# Interface mutations in a nanobody against the head-to-tail stopper

The starting design was a 117-residue nanobody, modelled lying across the strands and adjoining loops of the head-to-tail stopper protein. Numbering is sequential along each chain and follows no antibody scheme.

Target sequence: MGTMSADIRRPASWLADVDEVTDADGQPVRVGDRVVYATTWGRSPHLRFGEVLLISRHNTGYGRDTVRLRIQPERAIYSYRGEEEKLPPLVSIDAGLGRFVKVSSR

Starting design: EVQLVESGGGLVQPGGSLRLSCAASGGTSRFGFMGWFRQAPGKEREFVAAIILSSGSTAYADSVKGRFTISADNSKNTAYLQMNSLKPEDTAVYYCAKFGYGTGADWGQGTLVTVSS

Predicted complex (target, then binder):
């Protein structure tokens, strides 16, 4: 977790980094916090733990901005085979959809 | 507004078991999940376990892994938390919550679990 200073790309829609966002429980979430979140794995939604690496505002292209979290998922054992996945690729989630909750601060 | 009703709390001796239920009203979502948080006196509310209703995917806090099992009955829009091998440290008010159905969360009123001799 302490190695997440690696190059984090910002897409063309990026407008600004932000210091914090509110999770589904109303808690402030900042870079470095551990969250549980819902995301897609293959065709199926999965719950995972991960570390927040970046919080940023993005243009939606429809006159509104959205706030996104860039998350490093923790390693997980795949339930169907029990095999541990190597460190998964970074994930982005929309902060406004109620799909993450802080579980610890770092 | 979604209403969540928790039940199943009570007083139990160390090593005992309880089963919590959380019945929710309201719609469904592909990424929606239900779960439990708990708050002991003088402590911050902490994550316990959650399940995505559509896929059955689960997550557990390290402190409960192997002892607690979360499950769901989608036909009843209900999640269950089976709590085994209970310890005094599990004493808390357990709150059910439902996430991923828009902005924010829906919370139940809480059910007290006391683990004491």
């Amino acid at each position: 977790m302490g190695t997440m200073s690696a190059d984090i790309r910002r897409p063309a829609s990026w407008l600004a980094d932000v210091d914090e966002v509110t999770d589904a429980d109303g808690q402030p979430v900042r870079v470095g916090d551990r969250v549980v979140y819902a995301t897609t794995w293959g065709r199926s939604p999965h719950l995972r733990f991960g570390e927040v690496l970046l919080i940023s505002r993005h243009n939606t292209g429809y006159g509104r901005d959205t706030v996104r979290l860039r998350i490093q998922p923790e390693r997980a054992i795949y339930s169907y085979r029990g095999e541990e996945e190597k460190l998964p690729p970074l994930v982005s989630i929309d902060a406004g959809l109620g799909r993450f909750v802080k579980v610890s601060s770092r | 507004e979604v209403q969540l009703v928790e039940s199943g709390g009570g007083l139990v001796q160390p090593g005992g078991s309880l089963r919590l239920s959380c019945a929710a009203s309201g719609g469904t979502s592909r990424f929606g999940f239900m779960g439990w948080f708990r708050q002991a006196p003088g402590k911050e509310r902490e994550f316990v376990a959650a399940i995505i209703l559509s896929s059955g995917s689960t997550a557990y806090a390290d402190s409960v892994k192997g002892r607690f099992t979360i499950s769901a009955d989608n036909s009843k829009n209900t999640a269950y938390l089976q709590m085994n091998s209970l310890k005094p440290e599990d004493t808390a008010v357990y709150y059910c919550a439902k996430f991923g159905y828009g902005t924010g969360a829906d919370w139940g009123q809480g059910t007290l679990v006391t683990v004491s001799s």

In CDR1, Phe31 and Phe33 rested against target Ala38 and Arg99. CDR2 followed the target strand from Pro45 to Leu47, and CDR3 made backbone hydrogen bonds to target Ala24 and Gly98. From the framework, Phe37 and Phe47 covered a hydrophobic patch of target Val36, Phe49, Val101 and Val103, while binder Arg45 formed a salt bridge with target Asp25.

All structures, gains and losses described here were computed rather than measured.

## 1. R30W+F33V

Binder Arg30 touched target Pro45 and hydrogen-bonded to the backbone of target Arg43, while Phe33 contacted target Ala38, Leu47 and Arg99. Predicted binding of R30W+F33V showed a gain over the starting design, and the variant became the running best.

Trp30 lay against target Ser44 and Pro45, and Val33 reached only target Leu47. CDR3 gained contacts with target Leu97 and Arg99. An indole probably suited the proline ring, although either mutation could have supplied the gain.

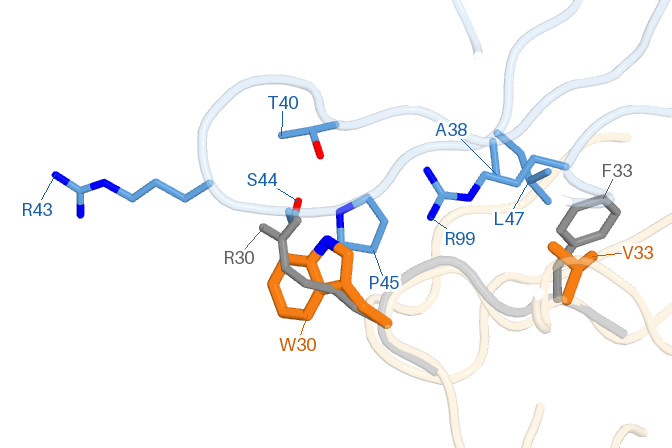
R30W+F33V near target Ser44, Pro45, Leu47 and Arg99, with old side chains gray, new ones orange and target residues blue. Throughout, dashed lines are the polar contacts of just the one model drawn; the description keeps to bonds found in a majority of the models.

## 2. W30G+T103R

Binder Trp30 covered target Ser44 and Pro45, whereas Thr103 only grazed target Leu97 and Gly98. Against the running best, W30G+T103R was predicted to be far weaker. No reliable pose emerged, perhaps because glycine removed the ring and loosened CDR1.

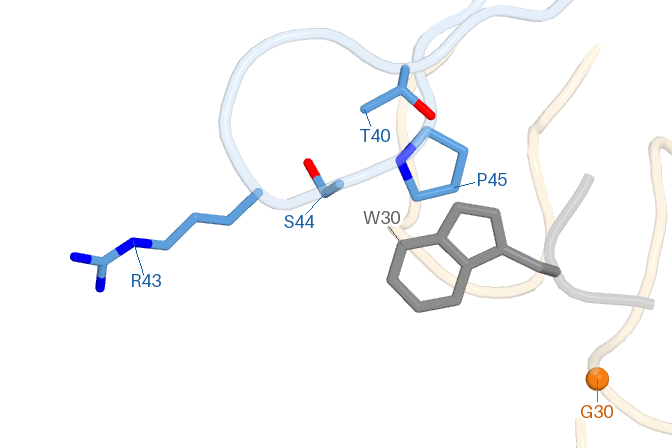
W30G, overlaid on the earlier pose, near target Arg43, Ser44 and Pro45.

## 3. I52L+S55A

Binder Ile52 spanned target Pro45, His46 and Leu47, and Ser55 hydrogen-bonded to that proline's backbone. I52L+S55A behaved in the model as a severely compromised binder. Leu52 missed target Leu47, Ala55 lacked the bonding hydroxyl, and binder Ser57 left target His46, suggesting that CDR2 depended on a close fit.

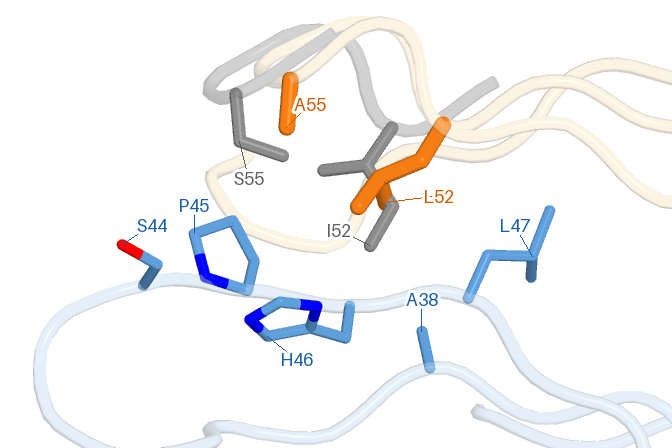
I52L+S55A beside target Pro45, His46 and Leu47.

## 4. A50M+I52F

A50M+I52F enlarged binder Ala50, which scarcely reached target Leu47, and Ile52, which lay along target Pro45 to Leu47. The result was a large loss in predicted binding. The nanobody could not be placed confidently, possibly because the added bulk crowded the strand.

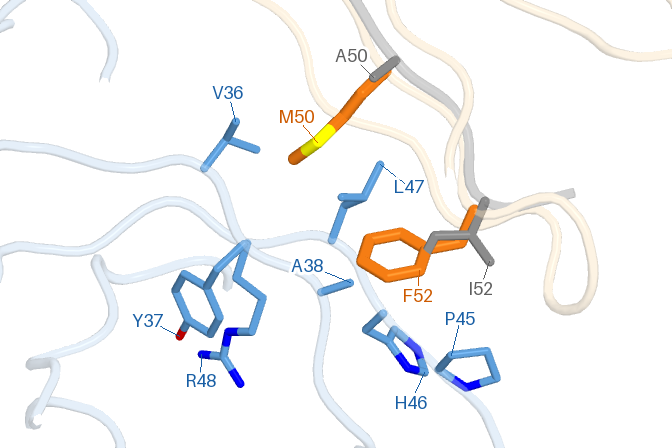
A50M+I52F, overlaid on the earlier pose, near target Val36, Ala38 and Leu47.

## 5. S55I+A105I

Binder Ser55 hydrogen-bonded to target Pro45, and Ala105 paired backbones with target Ala24. Compared with the running best, S55I+A105I was computed to be much weaker.

The pose shifted. Ile105 bonded instead to the backbone of target Gly98, and CDR1 lost contacts with target Ala38, Ser44 and Pro45. New CDR3 packing on target Ala38, Thr40 and Phe100 apparently did not compensate.

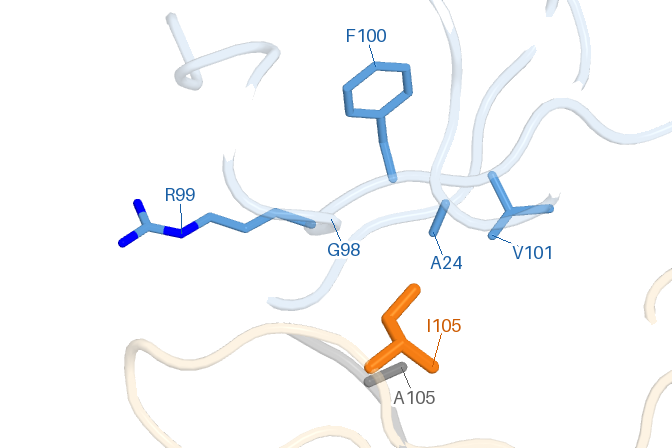
A105I near target Ala24, Gly98 and Phe100, with the old binder overlaid on the new pose.

## 6. F31W+G102R

Binder Phe31 sat among target Ala38, Thr39, Pro45 and Arg99, and Gly102 shared a backbone hydrogen bond with target Leu97. F31W+G102R was modelled as a far poorer binder.

Trp31 kept the same neighbours, but Arg102 bonded to target Gly98. Binder Asp62 gained a salt bridge with target Arg34, while Val33 left target Leu47 and Trp107 lost its hydrogen bond to target Asp25. Replacing the flexible glycine may have strained CDR3.

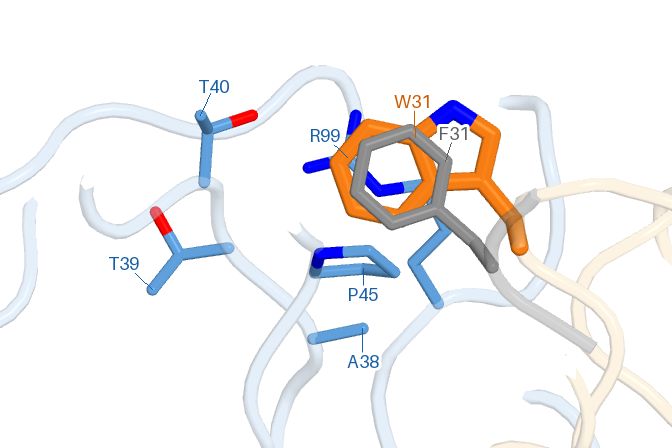
F31W among target Ala38, Thr39, Pro45 and Arg99.

## 7. S57T+F99Y

Binder Ser57 touched target His46 and hydrogen-bonded to the backbone of target Leu47, while Phe99 contacted target Ala24, Arg99 and Val101. Predicted binding of S57T+F99Y fell far below that of the running best. Both mutations were conservative, and no dependable pose was available to explain the loss.

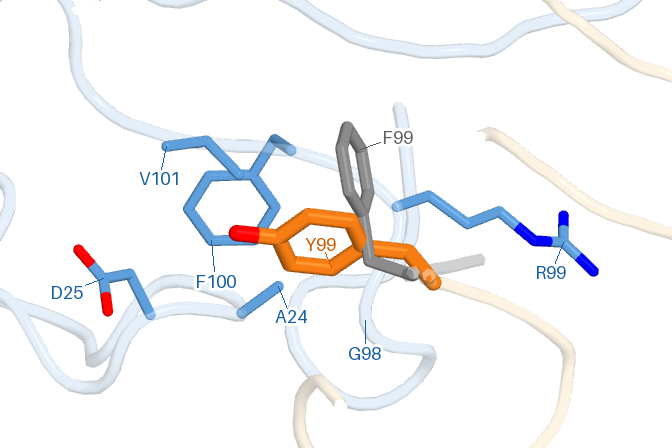
F99Y, overlaid on the earlier pose, near target Ala24, Arg99 and Val101.

## 8. W30G+T103K

W30G+T103K removed the binder's indole from target Ser44 and Pro45 and replaced Thr103, at the margin of target Leu97 and Gly98. Against the running best, it was predicted to be much weaker. Lys103 stayed marginal, Gly30 held no stable contact, and binder Phe31 lost target Ala38, Thr39 and Pro45. Trp30 may therefore have helped seat its neighbour.

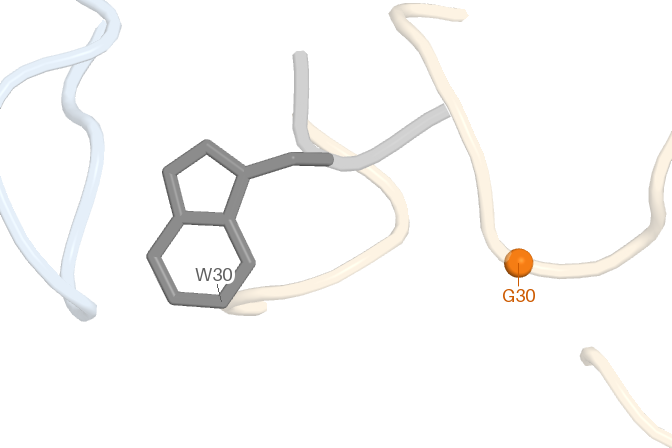
W30G, with the old binder overlaid on the new pose and no target residue near enough to draw.

## 9. I51Q+F99L

Binder Ile51 only brushed target Leu47, whereas Phe99 met target Ala24, Arg99 and Val101. I51Q+F99L behaved as a greatly weakened binder in the prediction, and its placement was uncertain. Leucine may have covered too little surface, or glutamine may have unsettled the base of CDR2.

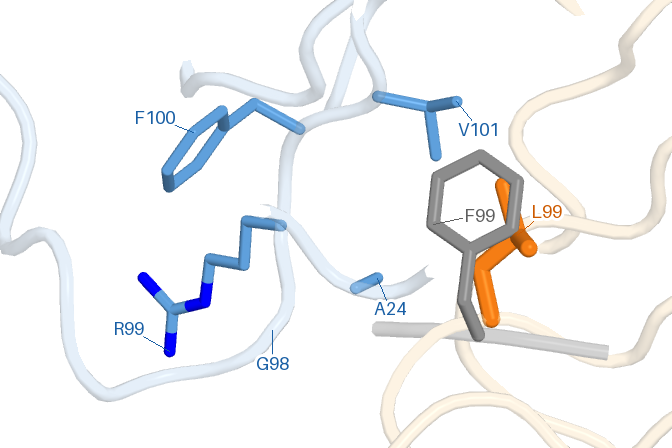
F99L, overlaid on the earlier pose, near target Ala24, Arg99 and Val101.

## 10. F31L+S55D

Binder Phe31 and Ser55 both contacted target Pro45, the serine also through a hydrogen bond. For F31L+S55D, computed binding showed a large loss, with no trustworthy pose. Leucine offers less surface than a ring, and charged aspartate cannot donate a side-chain hydrogen bond, so either could have contributed.

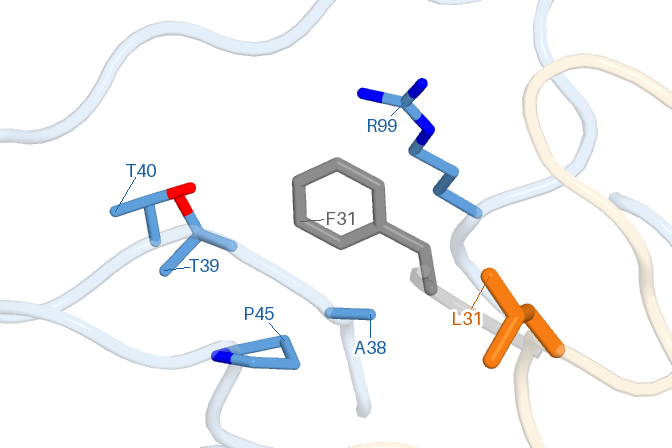
F31L, overlaid on the earlier pose, near target Ala38, Pro45 and Arg99.

## 11. W30R+F31L

W30R+F31L replaced both CDR1 rings around target Pro45. Relative to the running best, it was predicted to be far weaker, and its pose was unresolved. Since binder Arg30 had been compatible with the starting pose, suspicion fell on Leu31, although its effect was not isolated.

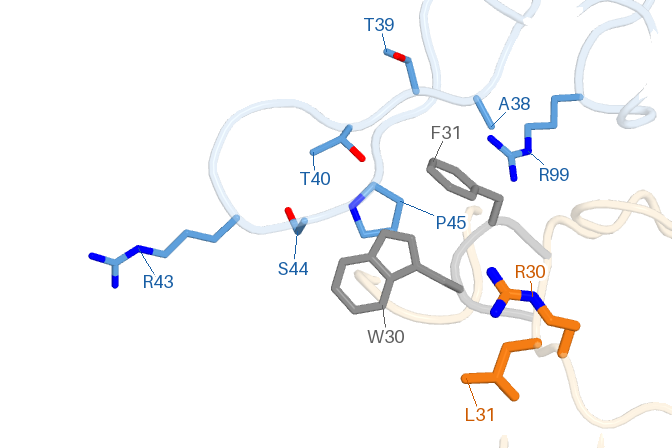
W30R+F31L, overlaid on the earlier pose, near target Ala38, Arg43, Pro45 and Arg99.

## 12. I52V+F99L

I52V+F99L shrank binder Ile52, on target Pro45 to Leu47, and Phe99, on target Ala24, Arg99 and Val101. It was modelled as a badly impaired binder and could not be positioned reliably. Both sites remained hydrophobic, so size or shape probably mattered in at least one.

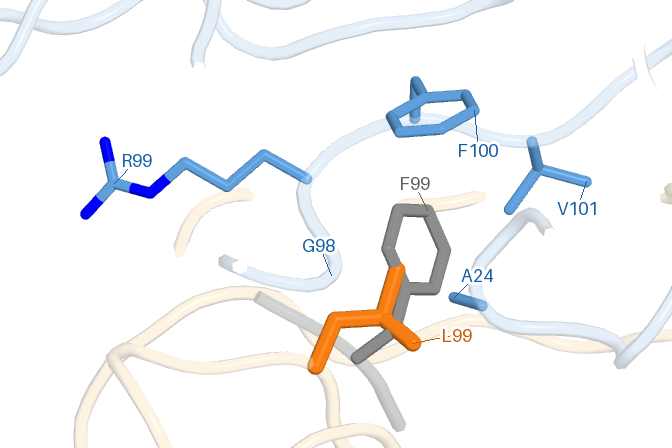
F99L near target Ala24, Arg99 and Val101.

## 13. F31W+F99Y

Binder Phe31 contacted target Ala38, Thr39, Pro45 and Arg99, and Phe99 contacted target Ala24, Arg99 and Val101. Predicted binding of F31W+F99Y showed a gain, and the variant became the running best.

Trp31 kept its partners, while Tyr99 retained target Ala24 and Val101. Binder Trp30, Phe37 and Phe47 gained target Arg43, Asp25 and Val101, respectively, although binder Val33 and Ala105 lost packing and Trp107 lost its hydrogen bond. The larger rings probably filled the interface better. The result also implicated G102R and S57T in variants 6 and 7, unless the two aromatic mutations helped only together.

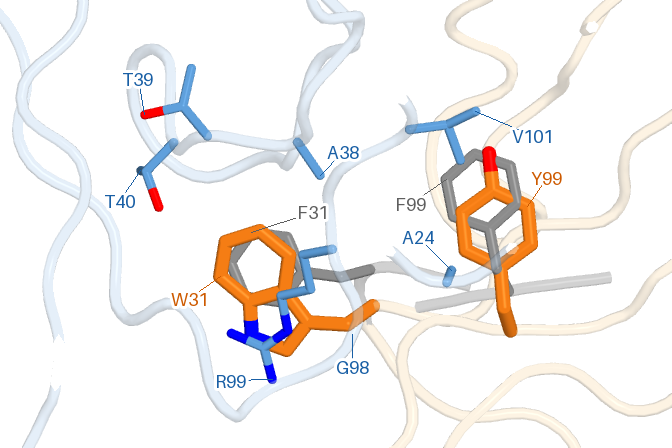
F31W+F99Y near target Ala24, Ala38, Arg99 and Val101.

## 14. W31N+G102S

Binder Trp31 occupied the site lined by target Ala38, Thr39, Pro45 and Arg99, and Gly102 bonded to the backbone of target Leu97. Against the new running best, W31N+G102S was computed to be far weaker. No convincing pose formed, plausibly because asparagine was too small and polar, or because serine constrained CDR3.

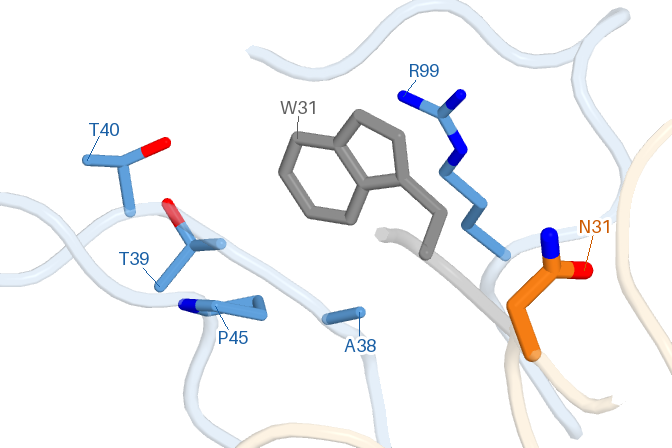
W31N, overlaid on the earlier pose, near target Ala38, Pro45 and Arg99.

## 15. A50Y+S57N

Binder Ala50 lay at the edge of target Leu47, whose backbone hydrogen-bonded with binder Ser57. A50Y+S57N behaved in the model as a much poorer binder, without a settled pose. Tyrosine may have crowded the strand, or asparagine may have disrupted the bond's geometry.

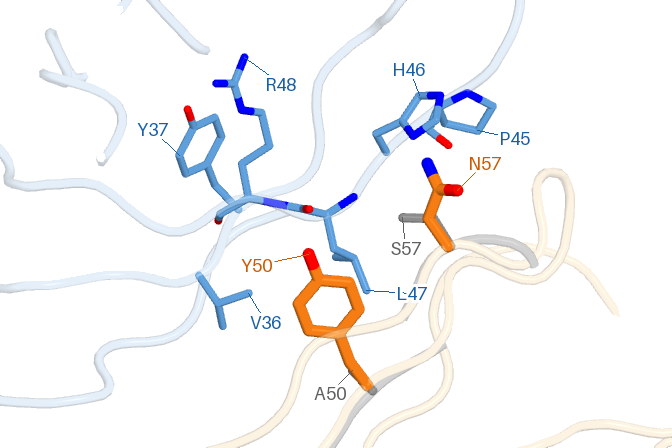
A50Y+S57N, overlaid on the earlier pose, near target Val36, His46 and Leu47.

## 16. I52T+Y99W

Binder Ile52 contacted target Pro45, His46 and Leu47, and Tyr99 contacted target Ala24 and Val101. For I52T+Y99W, predicted binding dropped sharply.

Trp99 kept both partners, but Thr52 lost target His46. Binder Phe47 left target Val101, while Val33 regained target Leu47. A smaller, more polar residue probably covered the strand less well, though the indole's bulk may also have mattered.

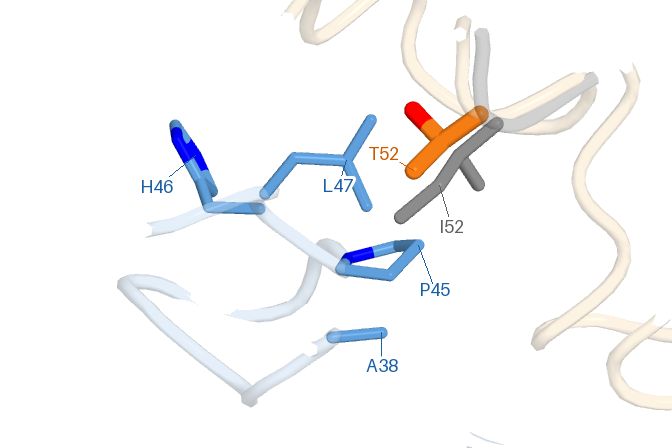
I52T beside target Pro45, His46 and Leu47.

## 17. I52F+Y99S

I52F+Y99S enlarged binder Ile52, on target Pro45 to Leu47, and removed the ring facing target Ala24 and Val101. Compared with the running best, it was expected to bind far more weakly. The pose was unreliable, consistent with crowding in CDR2, lost packing in CDR3, or both.

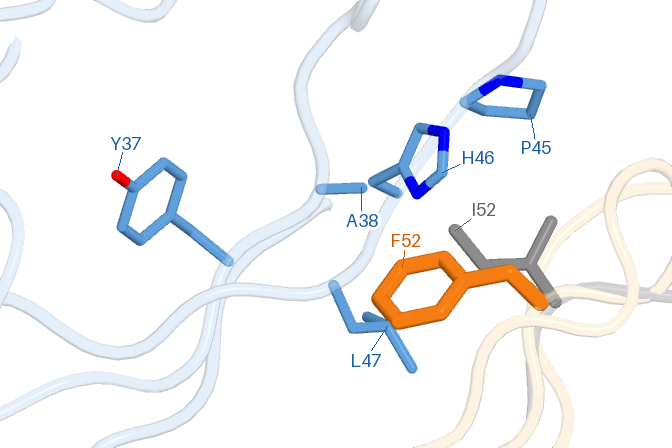
I52F, overlaid on the earlier pose, near target Ala38, Pro45 and Leu47.

## 18. S57L+Y99A

Binder Ser57 hydrogen-bonded to target Leu47, and Tyr99 rested on target Ala24 and Val101. S57L+Y99A was predicted to be a severely compromised binder. It found no clear placement, probably through loss of the serine hydroxyl, the aromatic ring, or both.

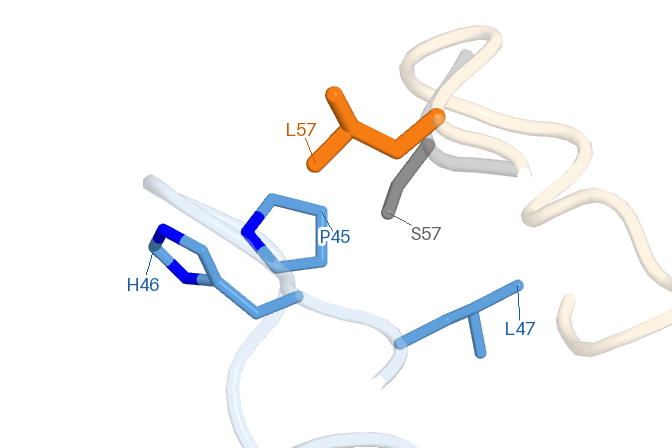
S57L beside target Pro45, His46 and Leu47.

## What the predictions favored

The best design was variant 13, carrying R30W+F31W+F33V+F99Y, and it was predicted to bind far better than the start, in a confidently modelled pose.

Final design: EVQLVESGGGLVQPGGSLRLSCAASGGTSWWGVMGWFRQAPGKEREFVAAIILSSGSTAYADSVKGRFTISADNSKNTAYLQMNSLKPEDTAVYYCAKYGYGTGADWGQGTLVTVSS

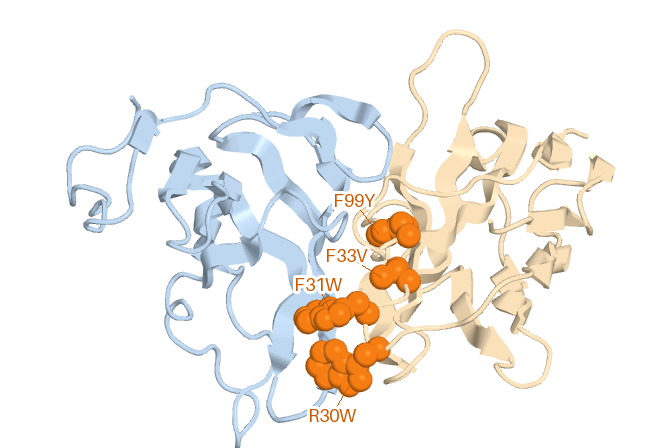
The final complex, with the target pale blue, the binder pale orange and side chains that differ from the start as orange spheres.

The predictions favored large aromatic residues at binder positions 30 and 31, around target Pro45, and tyrosine at binder position 99, against target Ala24 and Val101. Valine sufficed at binder position 33. Along target Pro45 to Leu47, they favored the original CDR2, with Ile52 for packing and Ser55 and Ser57 for hydrogen bonds to the target backbone. CDR3 used the backbones of Gly100, Gly102 and Ala105. The framework, never varied, placed Phe37 and Phe47 on the target's valines and paired Arg45 and Asp62 with target Asp25 and Arg34.

Because mutations came in pairs, individual preferences remained inferences. Within that limit, the predictions argued against removing the binder's rings at 30, 31 or 99, adding bulk at 50, or replacing Ile52, Ser55, Ser57 or the small CDR3 residues at 102 and 105.